# Substitutions in a minibinder against a CdiI immunity protein

The target was a CdiI immunity protein domain-containing protein from Enterobacterales.

Target sequence: MAPQTPNLGTLVRVFFGQDCDLFGESVEEILESYRDIENVMTVQKTVHEAQMFLGLYPDDTQLEFAFINLAEGEFSPTAWGYSTRTFLEKVIQTLRKDHG

Starting binder sequence: SREVFYRRMGERFVNNPELQPLLAEAMMLVARLQNSEDPRERERLIRQIKSVMRQMRRVARRLRRENRLPPNPADDDQ

Co-folded model of the target and the binder:
Amino acid sequence: MAPQTPNLGTLVRVFFGQDCDLFGESVEEILESYRDIENVMTVQKTVHEAQMFLGLYPDDTQLEFAFINLAEGEFSPTAWGYSTRTFLEKVIQTLRKDHG
Amino acid sequence: SREVFYRRMGERFVNNPELQPLLAEAMMLVARLQNSEDPRERERLIRQIKSVMRQMRRVARRLRRENRLPPNPADDDQ
């Protein structure tokens, strides 16, 4: 069963889609822009969805295949030098708020 | 937040008659995005923000070639 990842999907397909360099010059900068322009609840849901995605696909081949389906051809992490796994880890790391 | 987005886009744009309306439109779209609970509406808004930002980039490049825009902090070089 495919996971429910509407917010991660929007991030990957639309925010990281064509012309994503409008939002920044690195994956980190683009993610910071997403964090700044989306509401806090959406950002928190995106983190949860990324964590769930990694947990569902511990095998790297399965993870990559599932991510390709999620991205619908709009984005590949390798364009920025990332594997699928390291990209999703960066999403979680950058978007997570750790100041309580 | 709207304030962070404004700072990122640069205060210099607000004093240019071609860029000011585009910046205002982008800020309005960000405000709508932050108040939206519908994922499909959020996708449409992000696409609209990108469209406005593409237009701003095109205008800013032209103005810089014509020496009519101060340095943009987001440019490649300092």
């Amino acid at each position: 069963m495919a996971p429910q990842t509407p917010n991660l999907g929007t991030l990957v397909r639309v925010f990281f889609g064509q012309d994503c360099d409008l939002f920044g010059e690195s994956v980190e900068e683009i993610l910071e822009s997403y964090r700044d322009i989306e509401n806090v609840m959406t950002v928190q849901k995106t983190v949860h969805e990324a964590q769930m995605f990694l947990g569902l696909y511990p095998d790297d081949t399965q993870l990559e295949f599932a991510f390709i389906n999620l991205a619908e051809g709009e984005f590949s992490p390798t364009a920025w030098g990332y594997s699928t796994r390291t990209f999703l880890e960066k999403v979680i790391q950058t978007l997570r708020k750790d100041h309580g | 937040s709207r304030e962070v987005f404004y700072r990122r886009m640069g205060e210099r744009f607000v004093n240019n008659p071609e860029l000011q309306p585009l910046l205002a439109e982008a800020m309005m779209l960000v405000a709508r995005l932050q108040n939206s609970e519908d994922p499909r509406e959020r996708e449409r808004l992000i696409r609209q923000i990108k469209s406005v930002m593409r237009q701003m980039r095109r205008v800013a490049r032209r103005l810089r070639r014509e020496n009519r825009l101060p340095p943009n902090p987001a440019d490649d070089d300092q």

Every structure and every verdict on binding here came from computation rather than measurement.

## 1. S1N/E43Y

S1N/E43Y, compared with the starting design, was predicted to reduce affinity. Binder Tyr43 still lay against target Thr10 and Val14, but lacked the glutamate's hydrogen bond to Thr10 and salt bridge with Arg13. Binder Asn1 lost the serine's backbone hydrogen bond to target Asp36. Either loss could have mattered, and the starting design remained the current lead.

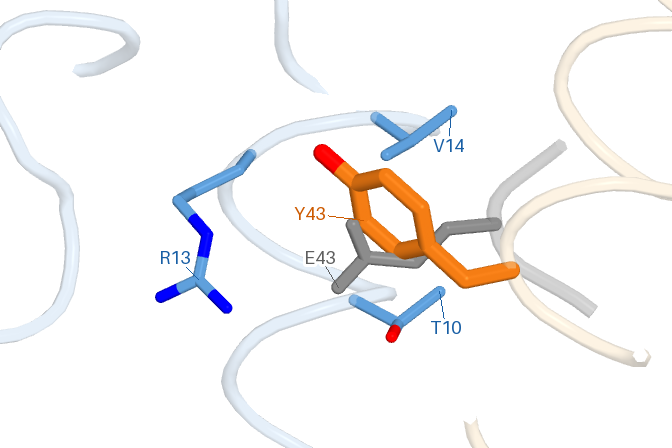
E43Y, with the old side chain gray, the new one orange, and target Thr10, Arg13 and Val14 blue. In every panel, a dashed line is a polar contact in that particular model; the text counts only contacts that most of the models share.

## 2. R8L

The R8L mutant showed enhanced predicted binding. In the binder's first helix, Arg8 had formed a salt bridge with target Asp36, whereas leucine rested against target Phe23. Binder Arg7 took over the bridge and, along with Val4, reached target Ser33. The binder apparently gained a hydrophobic contact while keeping a charge pair, and this variant became the current lead.

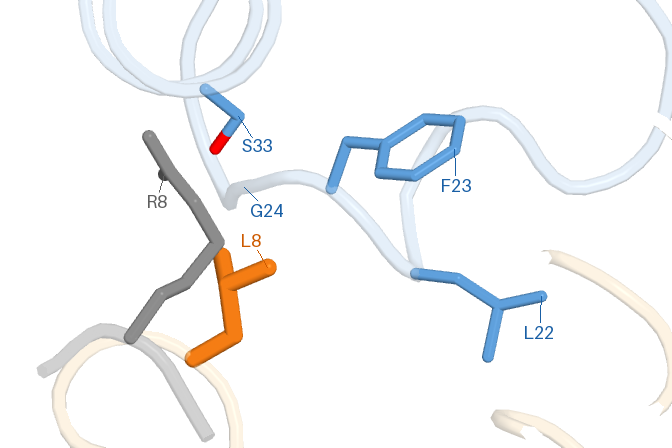
R8L near target Leu22, Phe23 and Ser33, with the old binder laid onto the new pose.

## 3. L8F/R42T

In this model, L8F/R42T left binding no better or worse. Binder Phe8 met target Leu22 instead of Phe23. In the third helix, the short, neutral Thr42 lost the arginine's salt bridge with target Glu38. New contacts, including binder Pro39 against target Pro6, may have compensated. Neither substitution was kept.

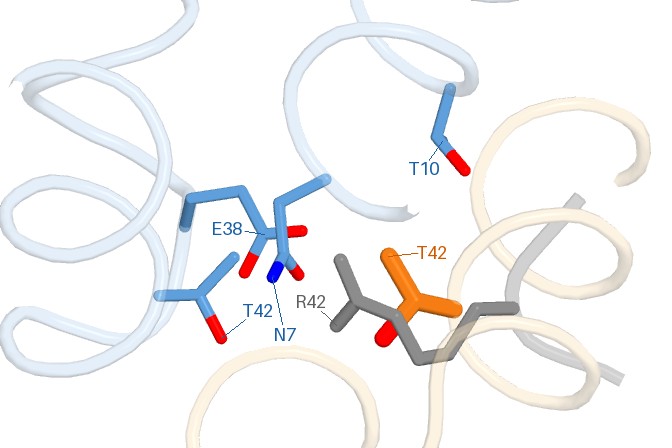
R42T near target Asn7, Thr10, Glu38 and Thr42.

## 4. L8K

Taken on its own, L8K was predicted to disfavor binding and was dropped. Lysine gave up the leucine's contact with target Phe23 and found no lasting partner, while binder Arg7 let go of target Ser33 and Asp36. Together with the arginine and phenylalanine results, this suggested that position 8 preferred a hydrophobic side chain to a positive one.

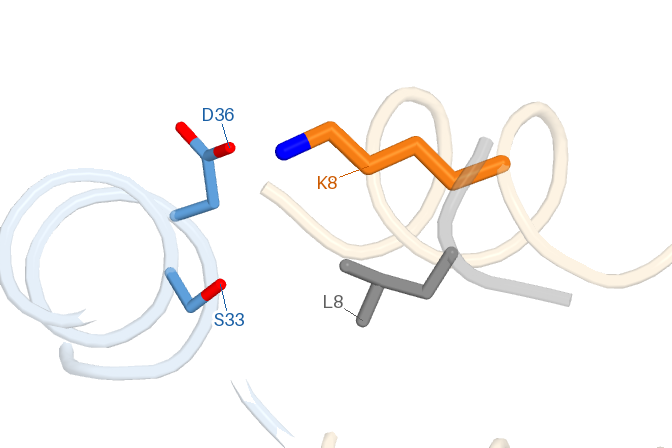
L8K near target Ser33 and Asp36, with the old binder laid onto the new pose.

## 5. V4I

The V4I variant maintained its computed affinity. The slightly larger side chain, in the first helix, stayed against target Ser33 and exchanged Asp36 for Ile37. This conservative trade brought no evident advantage, so valine stayed.

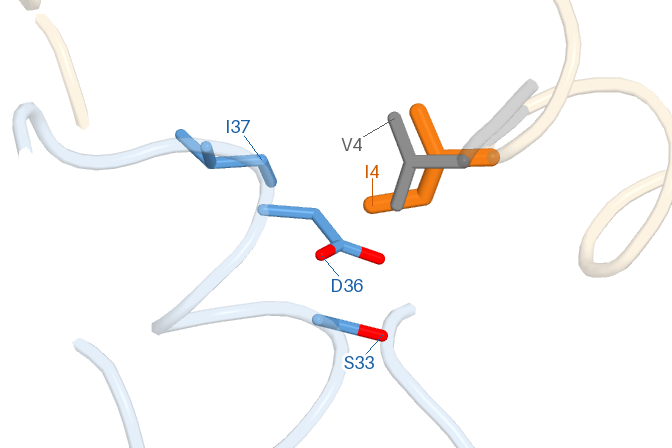
V4I near target Ser33, Asp36 and Ile37.

## 6. R42Y/M53I

For R42Y/M53I, predicted affinity was far lower than the current lead's. Binder Tyr42 replaced the salt bridge to target Glu38 with a hydrogen bond. Further along the third helix, flexible Met53 had spanned target Leu22 and Phe23, but branched isoleucine reached only Leu22. The whole binder also shifted. Neither substitution could be blamed alone, and both were discarded.

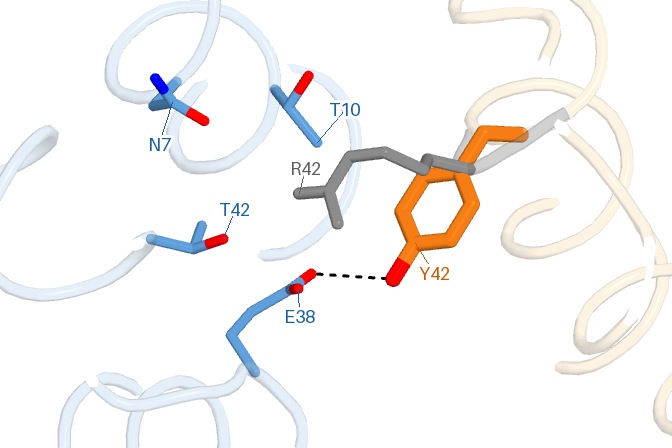
R42Y near target Asn7, Thr10, Glu38 and Thr42.

## 7. E43M/R54H

E43M/R54H was predicted to reduce affinity sharply against the current lead. Binder Met43 still touched target Thr10 and Val14 but lost the polar links to Thr10 and Arg13. Binder His54 offered target Asp19 a hydrogen bond in place of a salt bridge. Removing complementary charges from the third helix probably caused the drop, though each one's share was unclear. Neither substitution was retained.

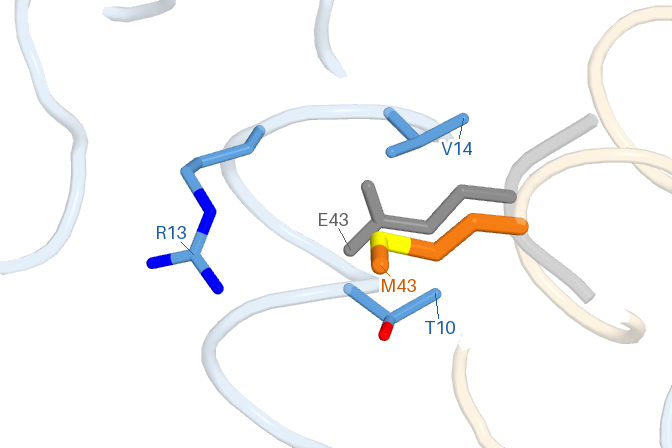
E43M near target Thr10, Arg13 and Val14.

## 8. M27E/Q34R

In the M27E/Q34R mutant, modelled binding was preserved. Position 27, in the binder's second helix, had no persistent target contact either way. Binder Arg34 kept the glutamine's hydrogen bonds with target Ile37 and Asn39 and added one to Asp36. Each involved backbone atoms, perhaps explaining the tolerance for another long polar side chain. The current lead stood.

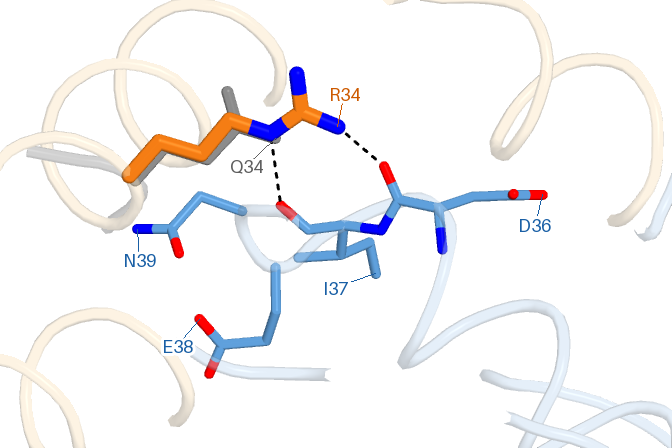
Q34R near target Asp36, Ile37, Glu38 and Asn39.

## 9. K50N/M53E

In this model, K50N/M53E left the binder far worse at binding, and it was set aside. Binder Lys50 had donated hydrogen bonds to the backbone of target Val14 and Gln18 and, like Met53, covered target Leu22 and Phe23. The variant could not be placed reliably, so its contacts were unknown. Plausibly, asparagine was too short and glutamate too polar for this patch.

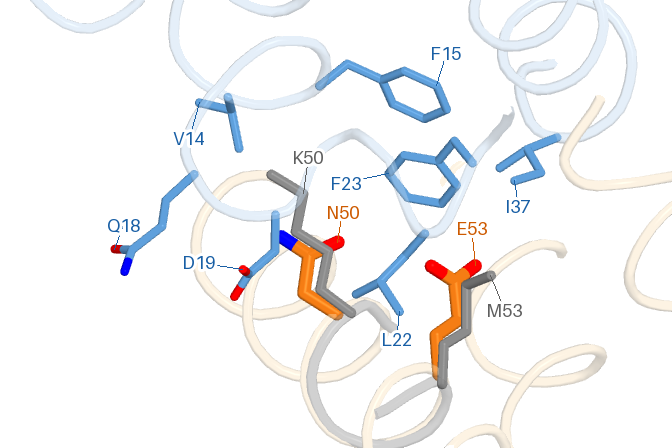
K50N/M53E laid onto the earlier design's pose, near target Val14, Gln18, Leu22 and Phe23.

## 10. K50E/A74E

Taken as a pair, K50E/A74E was predicted to disfavor binding strongly and was not kept. No dependable bound arrangement emerged. Binder Ala74, in a loop, had made no stable target contact, so suspicion fell on position 50, where a carboxylate could not replace lysine as a donor to backbone carbonyls.

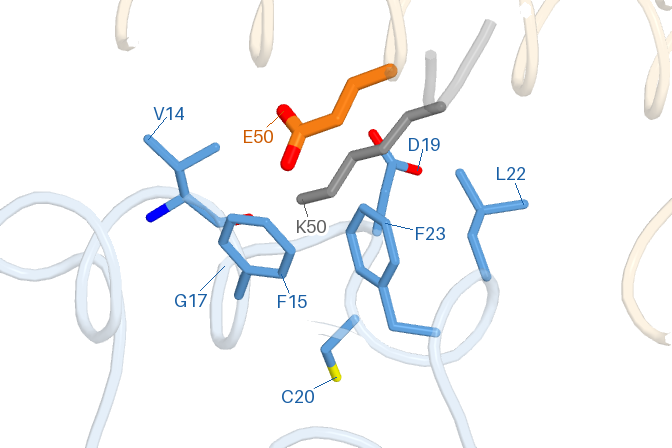
K50E near target Val14, Asp19, Leu22 and Phe23.

## 11. R2P/I46A

The R2P/I46A variant's predicted affinity increased, making it the current lead. Binder Ala46, in the third helix, touched target Val14 and Phe15 as isoleucine had, while loop position 2 had no regular target partner before or after. Binder Pro39 gained contact with target Pro6, and binder Arg47 came near the like-charged target Arg13. Alanine may have let the helix settle differently, or proline may have stiffened the terminus, but the contacts did not clearly explain the gain.

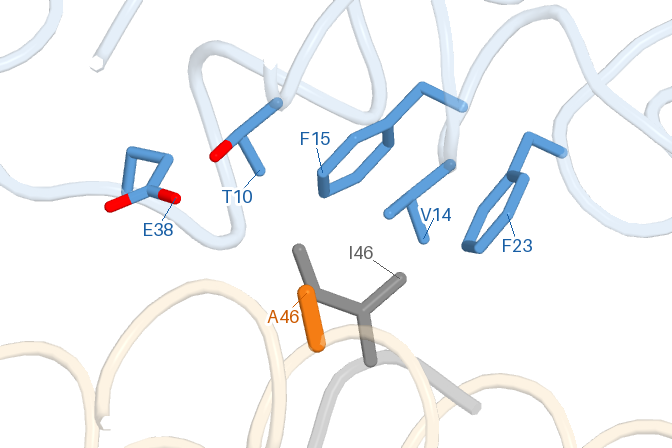
I46A near target Thr10, Val14, Phe15 and Phe23.

## 12. R47Q/K50D

For R47Q/K50D, computed affinity was far lower than the current lead's, and no trustworthy complex was obtained. Glutamine removed a positive charge near target Arg13, which should have been harmless. Aspartate, short and negative, lacked both the reach and the donor group of binder Lys50, making it the likelier cause. Both were dropped.

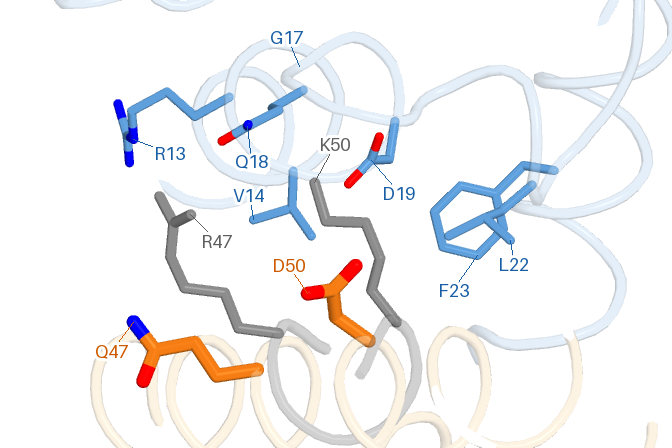
R47Q/K50D laid onto the earlier design's pose, near target Arg13, Val14, Gln18 and Asp19.

## 13. V4E/R7P

V4E/R7P, compared with the current lead, was predicted to preserve affinity. Both first-helix positions lost their contacts with target Ser33 and Asp36, and binder Leu8 left target Phe23. The binder shifted, and its Val30 and Gln34 gained contacts with target Ile37 and Asp36, respectively. The second helix may thus have compensated for the first. The pair was not adopted.

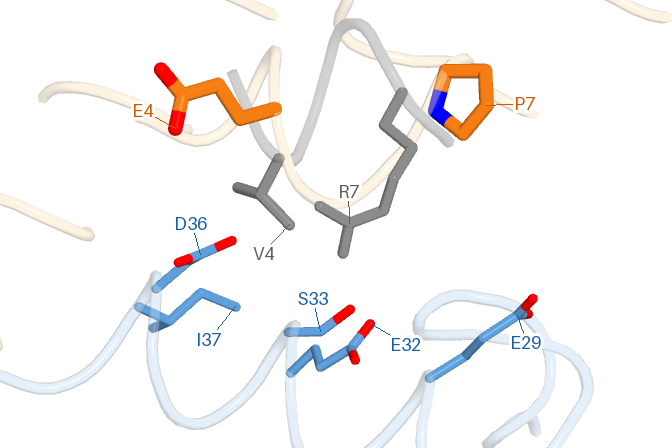
V4E/R7P near target Ser33, Asp36 and Ile37.

## 14. M28R

The M28R mutant's expected binding was unchanged. Neither side chain at this second-helix position engaged the target consistently, so the added charge presumably had little to act on. Methionine stayed.

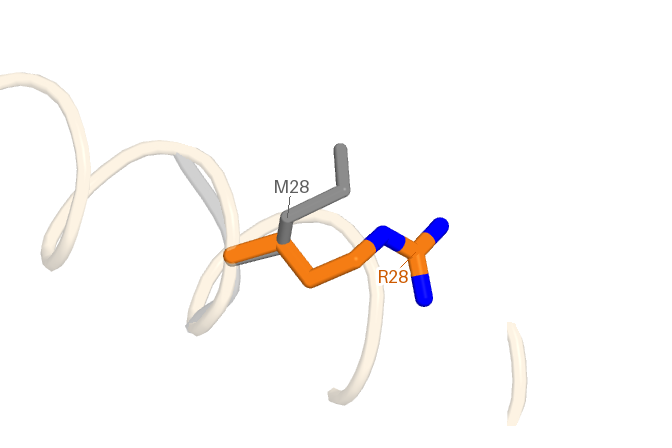
M28R, with no target residue close enough to be drawn.

## 15. R47M

In this model, R47M left binding neither stronger nor weaker. Methionine kept the contact with target Val14 and removed the like charge beside Arg13, suggesting that the repulsion had cost little. This also pointed to position 50 as the trouble in R47Q/K50D. The current lead kept Arg47.

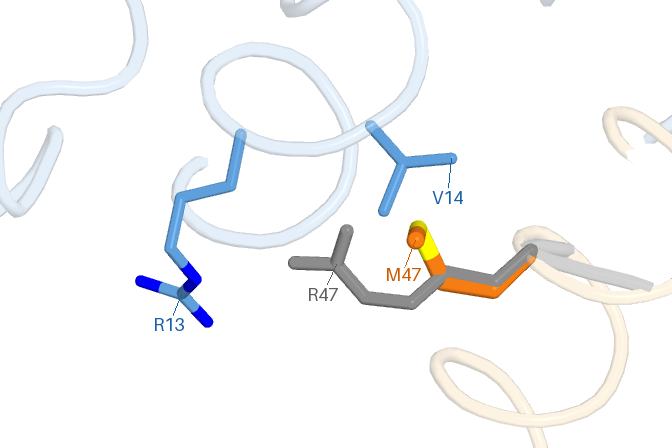
R47M near target Arg13 and Val14.

## 16. M53F

Taken on its own, M53F appeared binding-neutral in the prediction. The aromatic ring covered target Leu22 and Phe23, as methionine had, and also reached Ile37. The patch seemed to accept a larger hydrophobic group without rewarding it, and methionine was retained.

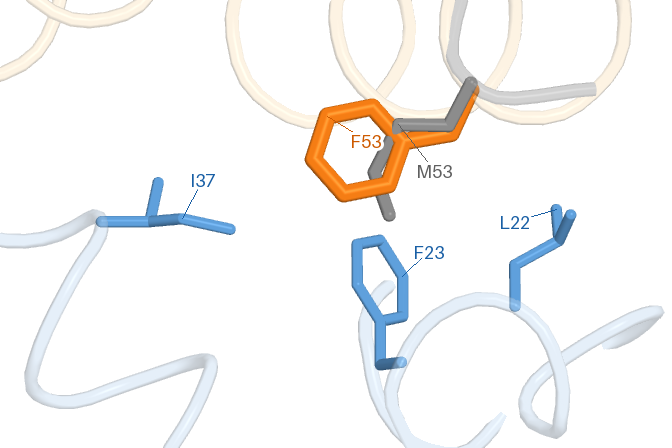
M53F near target Leu22, Phe23 and Ile37.

## 17. E3A/L69G

The E3A/L69G variant's computed affinity increased, and both substitutions were kept. Binder Ala3 only grazed target Asp36, while Glu3 and both residues at loop position 69 had no lasting target contact. Binder Pro2 now met target Asp36 and Ile37, and binder Val4 replaced Leu8 against target Phe23, although binder Arg7 lost its salt bridge. Removing a negative charge near target Asp36 may have helped, but neither substitution was tested alone.

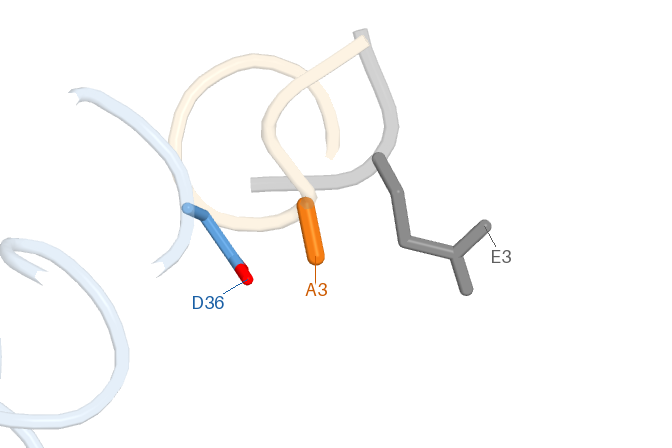
E3A near target Asp36.

## What this target wants from a binder

The best design overall carried R2P/E3A/R8L/I46A/L69G and was predicted to bind far better than the start, with a confidently modelled interface.

Final binder sequence: SPAVFYRLMGERFVNNPELQPLLAEAMMLVARLQNSEDPRERERLARQIKSVMRQMRRVARRLRRENRGPPNPADDDQ

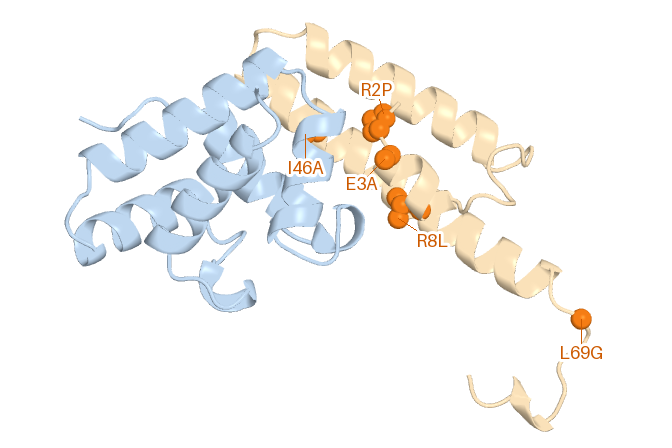
The final complex, with the target pale blue, the binder pale orange and side chains that differ from the start as orange spheres.

The predictions favored an interface built on the binder's third helix. Lys50 supplied a long hydrogen-bond donor for the target backbone, and methionine or phenylalanine at position 53 covered target Leu22 and Phe23. Alanine sufficed at position 46. Around them, binder Glu43, Arg54 and Arg57 paired with target Arg13, Asp19 and Asp21, respectively, though Arg57 was never varied. Binder Arg42 paired with target Glu38 but appeared more replaceable.

Elsewhere, the predictions favored a hydrophobic residue at binder position 8 and accepted glutamine or arginine at 34. Proline at 2 and alanine at 3 accompanied gains, each alongside another substitution.

They disfavored lysine or arginine at position 8, the R42Y/M53I pair, and every variant that replaced Glu43 or Lys50. Those replacements always came with a second substitution, but the repeated large losses made shorter neutral or acidic residues at position 50 the clearest thing to avoid.